# Editing a minibinder against a DUF4349 protein

The target was a DUF4349 domain-containing protein from an unclassified Amycolatopsis, possibly just one domain of it.

Target sequence: MVTVAAGCGASPEAETVHAGREIRGQIELLRLVVTADRDSVPPVPSLSVTVRDAADELGSAGKDVGALTDDRARAALASITDRAVGLAHQLDDGLGDGTDAGLDRIDAQLRGIVGELARWGVTS

Starting minibinder: MSEAERERKRELIAEVLDAARDYVRERFAEIGIDDEEYLERFLERIASLLERRLDELEDLSDEEFAEVIRSKIELEVEAVRFMAGDRR

A model of the two together, with the target as the first chain:
Amino acid sequence: MVTVAAGCGASPEAETVHAGREIRGQIELLRLVVTADRDSVPPVPSLSVTVRDAADELGSAGKDVGALTDDRARAALASITDRAVGLAHQLDDGLGDGTDAGLDRIDAQLRGIVGELARWGVTS
Amino acid sequence: MSEAERERKRELIAEVLDAARDYVRERFAEIGIDDEEYLERFLERIASLLERRLDELEDLSDEEFAEVIRSKIELEVEAVRFMAGDRR
């Protein structure tokens, strides 16, 4: 009997989009925290818990990124993930004490990362 | 923190999540999410996330901790609503 490889696993593009959606979800959560911190609505401990949870989830997503077969996607999403974790730490360090300008800078960088993800097919 | 204080905080998490269940169900229904299994998993996830952080929150009074729980619920609900709605 001749064995023929019928059907493949997810395409490299599908793997990239899947990993990217996990990353984008946490980035959007961080952006919600920026808005909440600017408005001083939730208590700082609640914002800090959420930011730290997001950073942990980004770390987990980074491990999934390491398994991507497309070298260019793997490098790009790894860079995105590392920068997002750094921004989460900056946000956490400044909760309750941030200026509007500082929060705007963090948010602008988060928006930029969302734009980078869109170029990899992660649009929603 | 002591074992007794940790258990009390776990009990408070459960109480606040139970009290918030109808609120979350309604917020999900507004965007077309009617799945009770999804709702239960959402609440269990929040409980798990909060329990992971108990040592970081040990200095909070019960009232302060309850407010943290409620605020966490609201943030997580808004994240679900944002991603599902994709407001553009």

All structures and effects here are computational: a prediction, rather than an assay, decided each verdict.

## Leu60Gly

The predicted effect of Leu60Gly was strongly negative. In the starting design, which served as the first reference, Leu60 lay in a binder loop and rested against the target's Pro45. With glycine there, the candidate had no reliable placement on the target. Glycine removes the side chain and loosens the backbone, so either lost packing or a floppier loop could have been responsible.

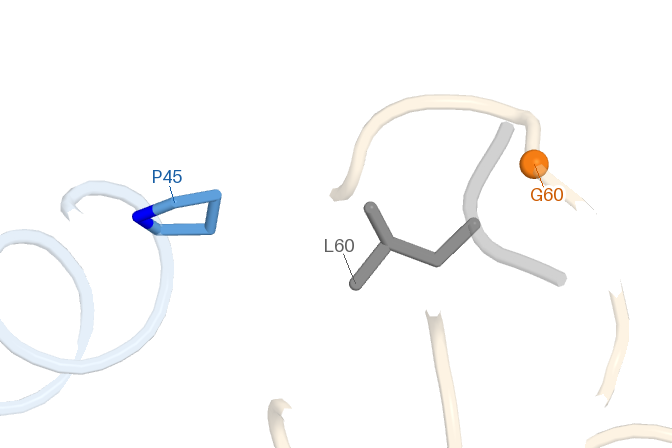
Leu60Gly beside the target's Pro45, with the old side chain in gray, the new one in orange and target residues in blue. In every panel, a dashed line is a polar contact in that particular model; the description keeps to bonds found in a majority of the models.

## Leu57Phe + Phe82Leu

This pair was predicted to be very harmful. In the binder's second helix, Phe57 touched the target's Val49, as leucine had. In the third helix, position 82 traded the target's Glu28 for Leu32.

Elsewhere, the binder's Glu78 and Met83 picked up the target's Leu32 and Ser124, respectively, while its Leu60 left Pro45 and its Lys72 left Val49. The new contacts evidently did not compensate, but neither edit could be blamed individually.

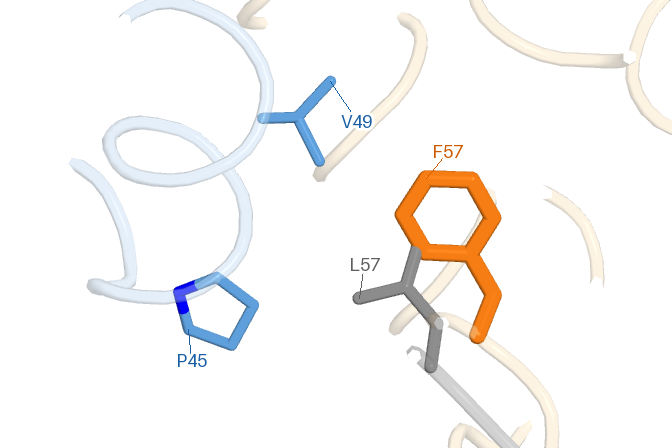
Leu57Phe with the target's Pro45 and Val49.

## Arg52Tyr + Leu57Trp

Arg52Tyr + Leu57Trp also had a large negative predicted effect. The binder's Arg52, in the second helix, had formed a salt bridge with the target's Asp56, which neutral tyrosine cannot do. Tryptophan put a much larger group where leucine had met the target's Val49. The candidate's position on the target was uncertain, leaving both lost charge and added bulk as possible causes.

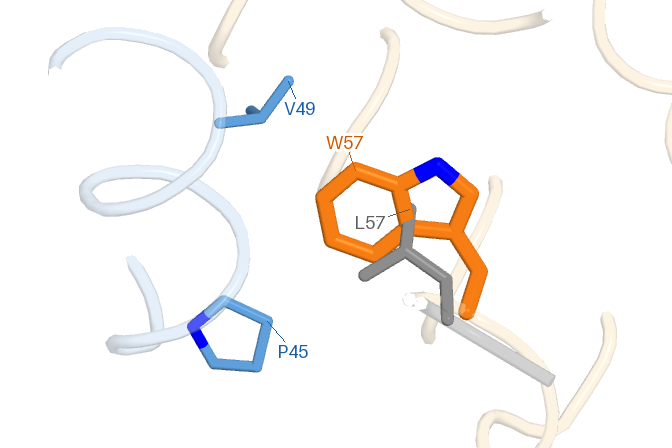
Leu57Trp near the target's Pro45 and Val49.

## Leu57Tyr

On its own, Leu57Tyr was predicted to do severe harm. The reference's contact between leucine and the target's Val49 gave way to a complex that could not be modelled with confidence. Every aromatic residue tried at binder position 57 had now appeared in a much poorer candidate, suggesting that this spot suited a compact aliphatic side chain. Only tyrosine, however, was tested alone.

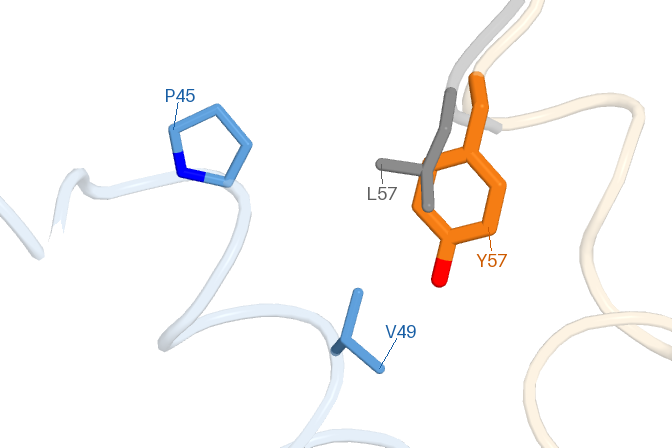
Leu57Tyr alongside the target's Pro45 and Val49.

## Arg53Val

For Arg53Val, the predicted effect was sharply negative. From the binder's second helix, Arg53 had lain against the target's Val49 and Arg52 and formed salt bridges with its Asp53 and Asp56. Arginine can do both jobs because it carries a positive charge at the end of a long chain. Valine has neither the reach nor the charge, which probably explains why no dependable binding arrangement emerged.

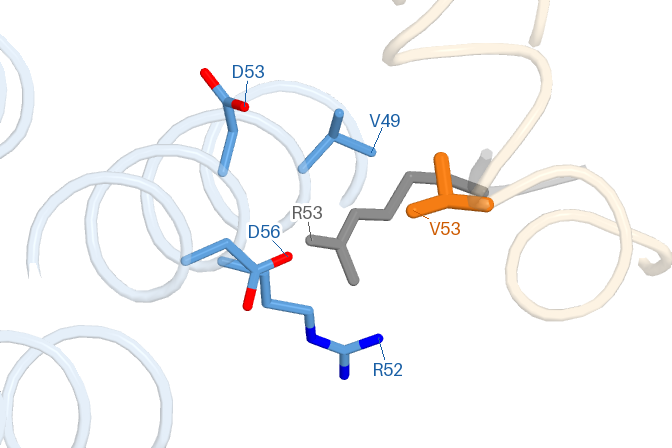
Arg53Val facing the target's Val49, Arg52, Asp53 and Asp56.

## Leu49Lys + Lys72Tyr

Together, Leu49Lys + Lys72Tyr were predicted to be highly damaging. Leu49, in the binder's second helix, had leaned on the target's Asp53. Lys72, in the third, had made a salt bridge to that same aspartate, touched the target's Val49, and hydrogen-bonded to Thr50 and, through a backbone interaction, Ser46.

The candidate could not be placed reliably. A new lysine near the aspartate apparently did not make up for the one removed, although it may also have done harm of its own.

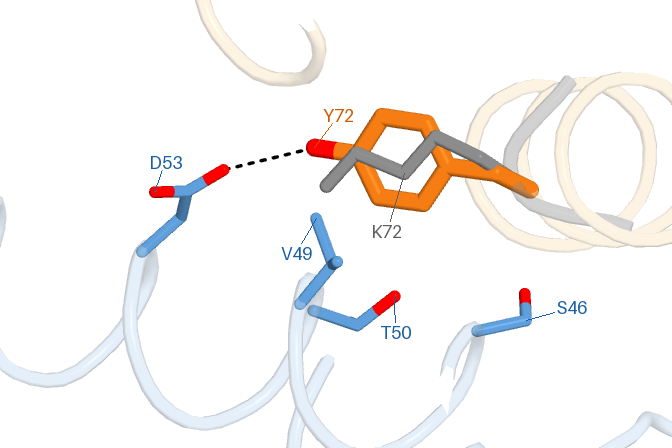
Lys72Tyr with the target's Ser46, Val49, Thr50 and Asp53.

## Leu75Tyr + Glu76Ile

The prediction for Leu75Tyr + Glu76Ile was strongly negative. Both positions lay in the binder's third helix, where Leu75 had sat against the target's Thr50 and Glu76 had only grazed Leu29. Isoleucine might seem a natural partner for a target leucine, yet the modelled complex was unreliable. Tyrosine may have been too bulky, or the glutamate may have mattered more than its faint contact implied.

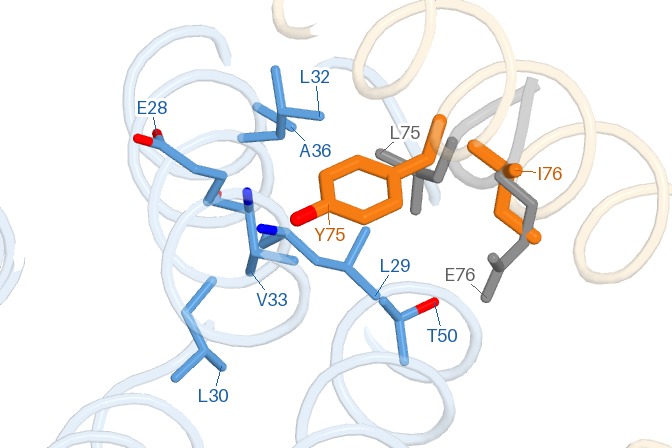
Leu75Tyr + Glu76Ile overlaid on the reference pose, near target residues including Leu29, Leu32, Val33 and Thr50.

## Leu57Lys + Asp86Asn

A large harmful effect was predicted for Leu57Lys + Asp86Asn. Lysine brought a charge to where leucine had covered the target's nonpolar Val49. Asparagine removed one near the end of the binder's third helix, where Asp86 had just brushed the target's Ser124. No trustworthy pose resulted. This fitted a preference for leucine at position 57, though the edits were not separated.

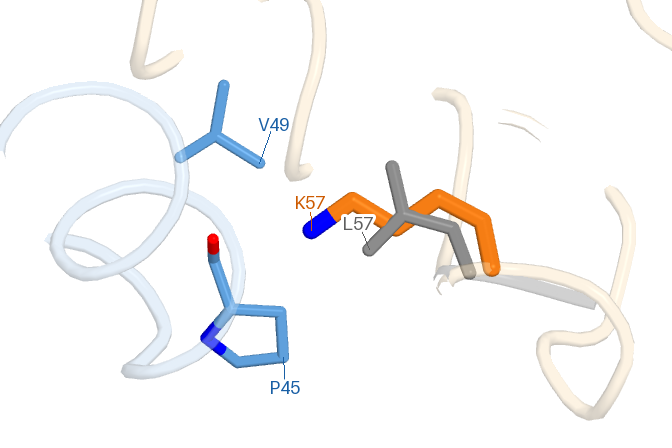
Leu57Lys overlaid on the reference pose, beside the target's Pro45 and Val49.

## Arg53His

Arg53His was predicted to be harmful, though less so than valine at this position. Histidine still touched the target's Val49 and Arg52, and lay against Asp53, but the salt bridges to Asp53 and Asp56 disappeared. Nearby, the binder's Leu49 gained the target's Val49, while its Lys72 lost both Val49 and the bridge to Asp53. The binder's Val68 also lost a backbone hydrogen bond to Ser46.

Histidine is shorter than arginine and mostly neutral, so it seemed able to supply packing but not charge pairing.

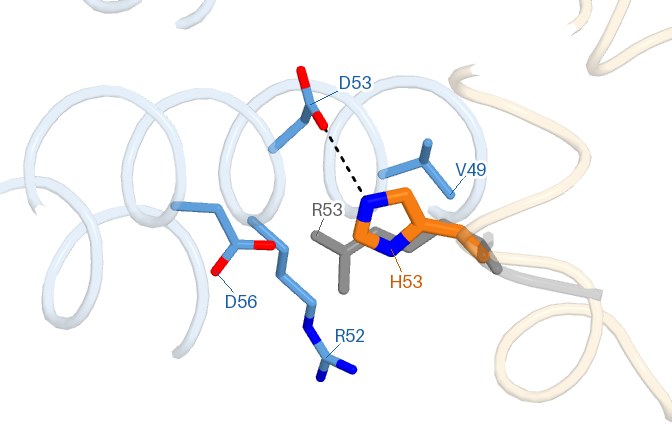
Arg53His among the target's Val49, Arg52, Asp53 and Asp56.

## Arg53Leu + Glu76Gln

With Arg53Leu + Glu76Gln, the predicted effect was again heavily negative. Leucine could not reproduce arginine's salt bridges to the target's Asp53 and Asp56, and glutamine neutralized a binder residue at the fringe of the target's Leu29. The candidate found no convincing position. The single edits at 53 made the missing arginine the likelier cause, without clearing Glu76Gln.

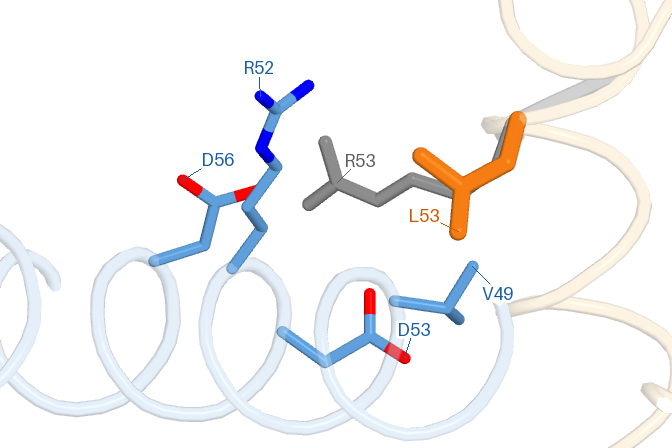
Arg53Leu overlaid on the reference pose, with the target's Val49, Arg52, Asp53 and Asp56.

## Arg45Lys + Ala79Met

The predicted effect of Arg45Lys + Ala79Met was positive, and this candidate became the reference. In the binder's second helix, Arg45 had hardly reached the target's Glu57, whereas lysine formed a salt bridge with it. In the third helix, Ala79 had only skimmed the target's Leu29 and Leu32, whereas methionine settled against Gly25 and Leu29. Glycine leaves room on a helix surface that a long, flexible side chain can fill.

The binder's Arg87 also met the target's Ser124 and came near the similarly charged Arg21. The binder's Val68 and Lys72 lost their backbone hydrogen bonds to Ser46, and Lys72 left Val49. Either edit, or both, could have produced the net gain.

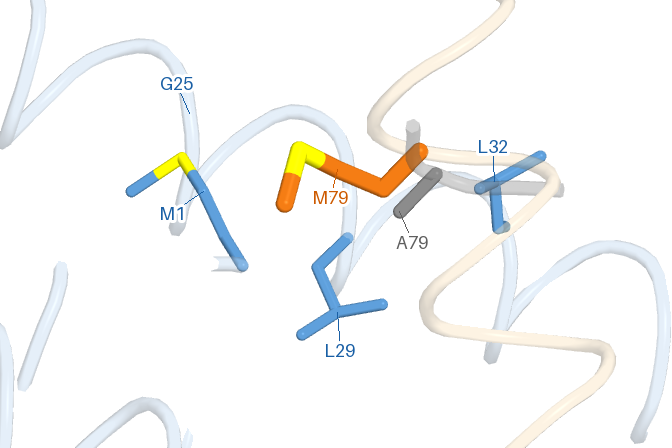
Ala79Met with the target's Gly25, Leu29 and Leu32.

## Ser71Ile

Ser71Ile was predicted to be helpful and was carried into the new reference. Serine, in the binder's third helix, had made only glancing contact with the target's Pro42, Pro43 and Ser46. Isoleucine packed against Pro42 and Ser46, so the gain plausibly came from a larger nonpolar group filling space beside the proline ring. Meanwhile, the binder's Met83 reached the target's Ser124, and its Glu67 slipped away from Pro43.

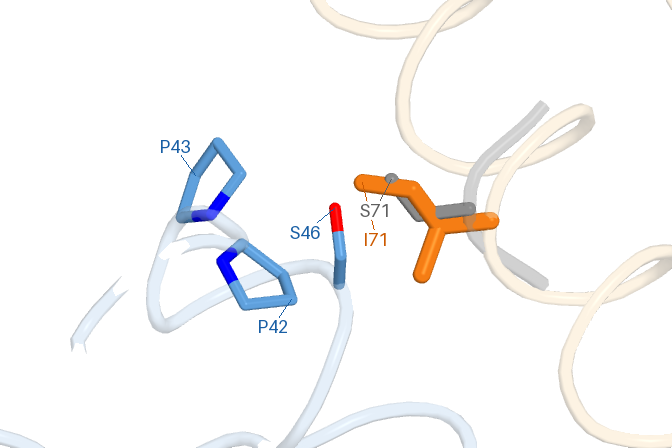
Ser71Ile next to the target's Pro42, Pro43 and Ser46.

## Leu49Ile

Leu49Ile had a strongly negative predicted effect. Isoleucine touched the target's Asp53 as leucine had, but its surroundings changed. The binder's Lys45 and Arg53 lost their salt bridges to Glu57 and Asp53, respectively, and its Val68 lost the target's Val49. In exchange, the binder's Arg52 paired with Asp53, and its Leu60 and Glu67 regained the target's Pro45 and Pro43.

Isoleucine branches closer to the backbone than leucine and may have shifted the helix, but these exchanges did not clearly explain so large a drop.

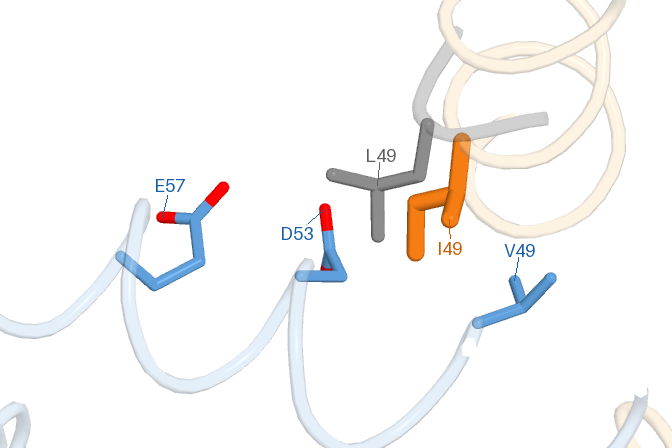
Leu49Ile near the target's Val49, Asp53 and Glu57.

## Leu49Gln

For Leu49Gln, the prediction was positive, and the edit joined the reference. Glutamine preserved the contact with the target's Asp53 and added a hydrogen bond to Glu57, although the binder's Arg52 lost a salt bridge to that glutamate. Glutamine is unbranched near the backbone and ends in an amide that donates hydrogen bonds. It probably matched this acidic surface better than either leucine or isoleucine.

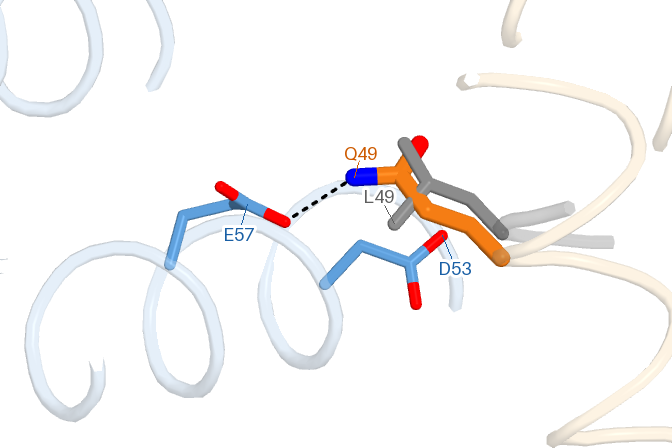
Leu49Gln facing the target's Asp53 and Glu57.

## Asp86Ala

Asp86Ala was predicted to be harmless, leaving the design about level, and it was not adopted. In the current reference, the binder's Asp86 formed a salt bridge with the target's Arg24 and touched Ser124. Alanine kept only the Ser124 contact. The bridge thus appeared dispensable, perhaps because a charge pair at the edge of an interface competes with water.

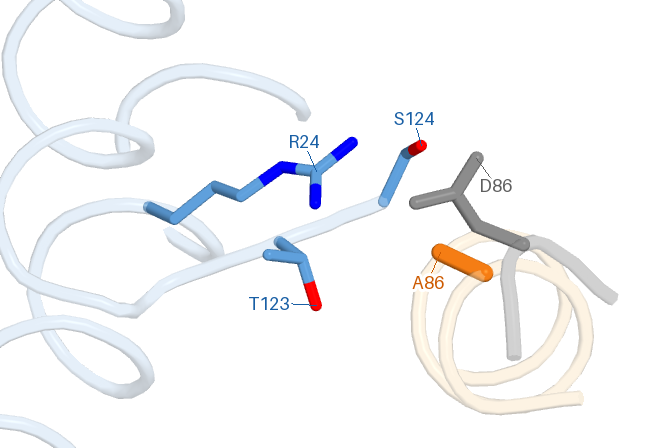
Asp86Ala with the target's Arg24, Thr123 and Ser124.

## Met83Tyr

The predicted effect of Met83Tyr was markedly negative, a large drop from the reference. Met83, in the binder's third helix, had nestled against the target's Arg24 and Gly25. Tyrosine lost both and touched Glu28 instead. Its rigid ring probably could not follow the surface that flexible methionine had fitted.

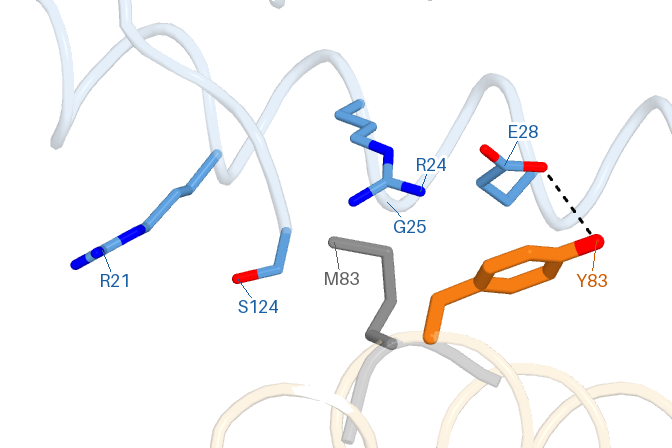
Met83Tyr among the target's Arg21, Arg24, Gly25, Glu28 and Ser124.

## Met79Ala + Asp86Ala

This combination was predicted to be harmful, so the reference stood. At binder position 79, alanine still touched the target's Leu29 but no longer covered Gly25. Ala86 again kept the target's Ser124 without the bridge to Arg24. Since Asp86Ala alone had made little difference, the decline most likely came from losing methionine, supporting its contribution to the earlier paired gain.

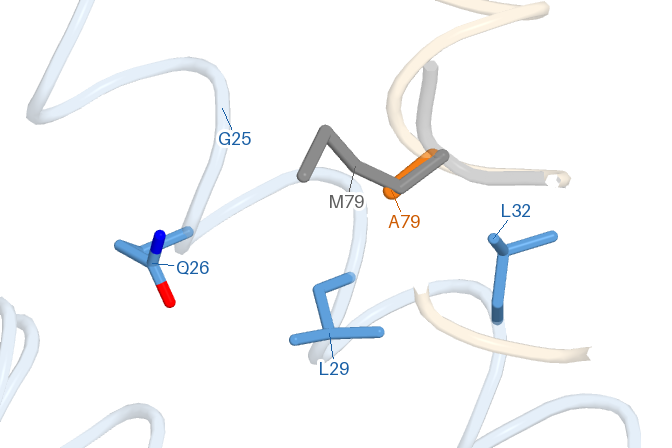
Met79Ala beside the target's Gly25, Gln26, Leu29 and Leu32.

## The final design and what the target wants

The best design carried Arg45Lys + Leu49Gln + Ser71Ile + Ala79Met. It was predicted to be far better than the start, with a confidently modelled interface.

Final sequence: MSEAERERKRELIAEVLDAARDYVRERFAEIGIDDEEYLERFLEKIASQLERRLDELEDLSDEEFAEVIRIKIELEVEMVRFMAGDRR

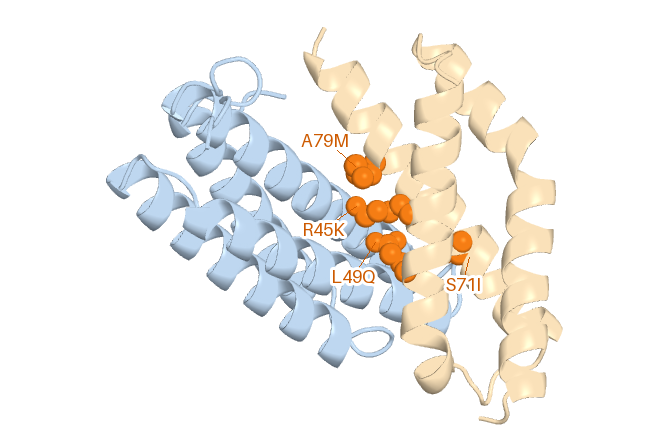
The whole final complex, with the target in pale blue, the binder in pale orange and side chains that differ from the start as orange spheres.

Against the target's acidic stripe of Asp53, Asp56 and Glu57, the predictions favored long positive or hydrogen-bonding side chains. The evidence was clearest for the binder's Arg53 and Gln49. Its Lys45 and Lys72 also made salt bridges there, but were never tested singly. The binder's Glu56 supplied the opposite charge for the target's Arg52.

Elsewhere, the predictions favored well-fitted nonpolar groups on the binder: Leu57 against the target's Val49, Ile71 against Pro42 and Ser46, and Met79 and Met83 around Gly25. The binder's Val68, Leu75 and Phe82 added packing, though their individual importance was not established. Its Asp86 could give up its charge at little predicted cost.

The binder edits to avoid, by these predictions, were aromatic rings at 57 or 83, shorter uncharged residues at 53, isoleucine at 49, glycine at 60 and probably alanine at 79.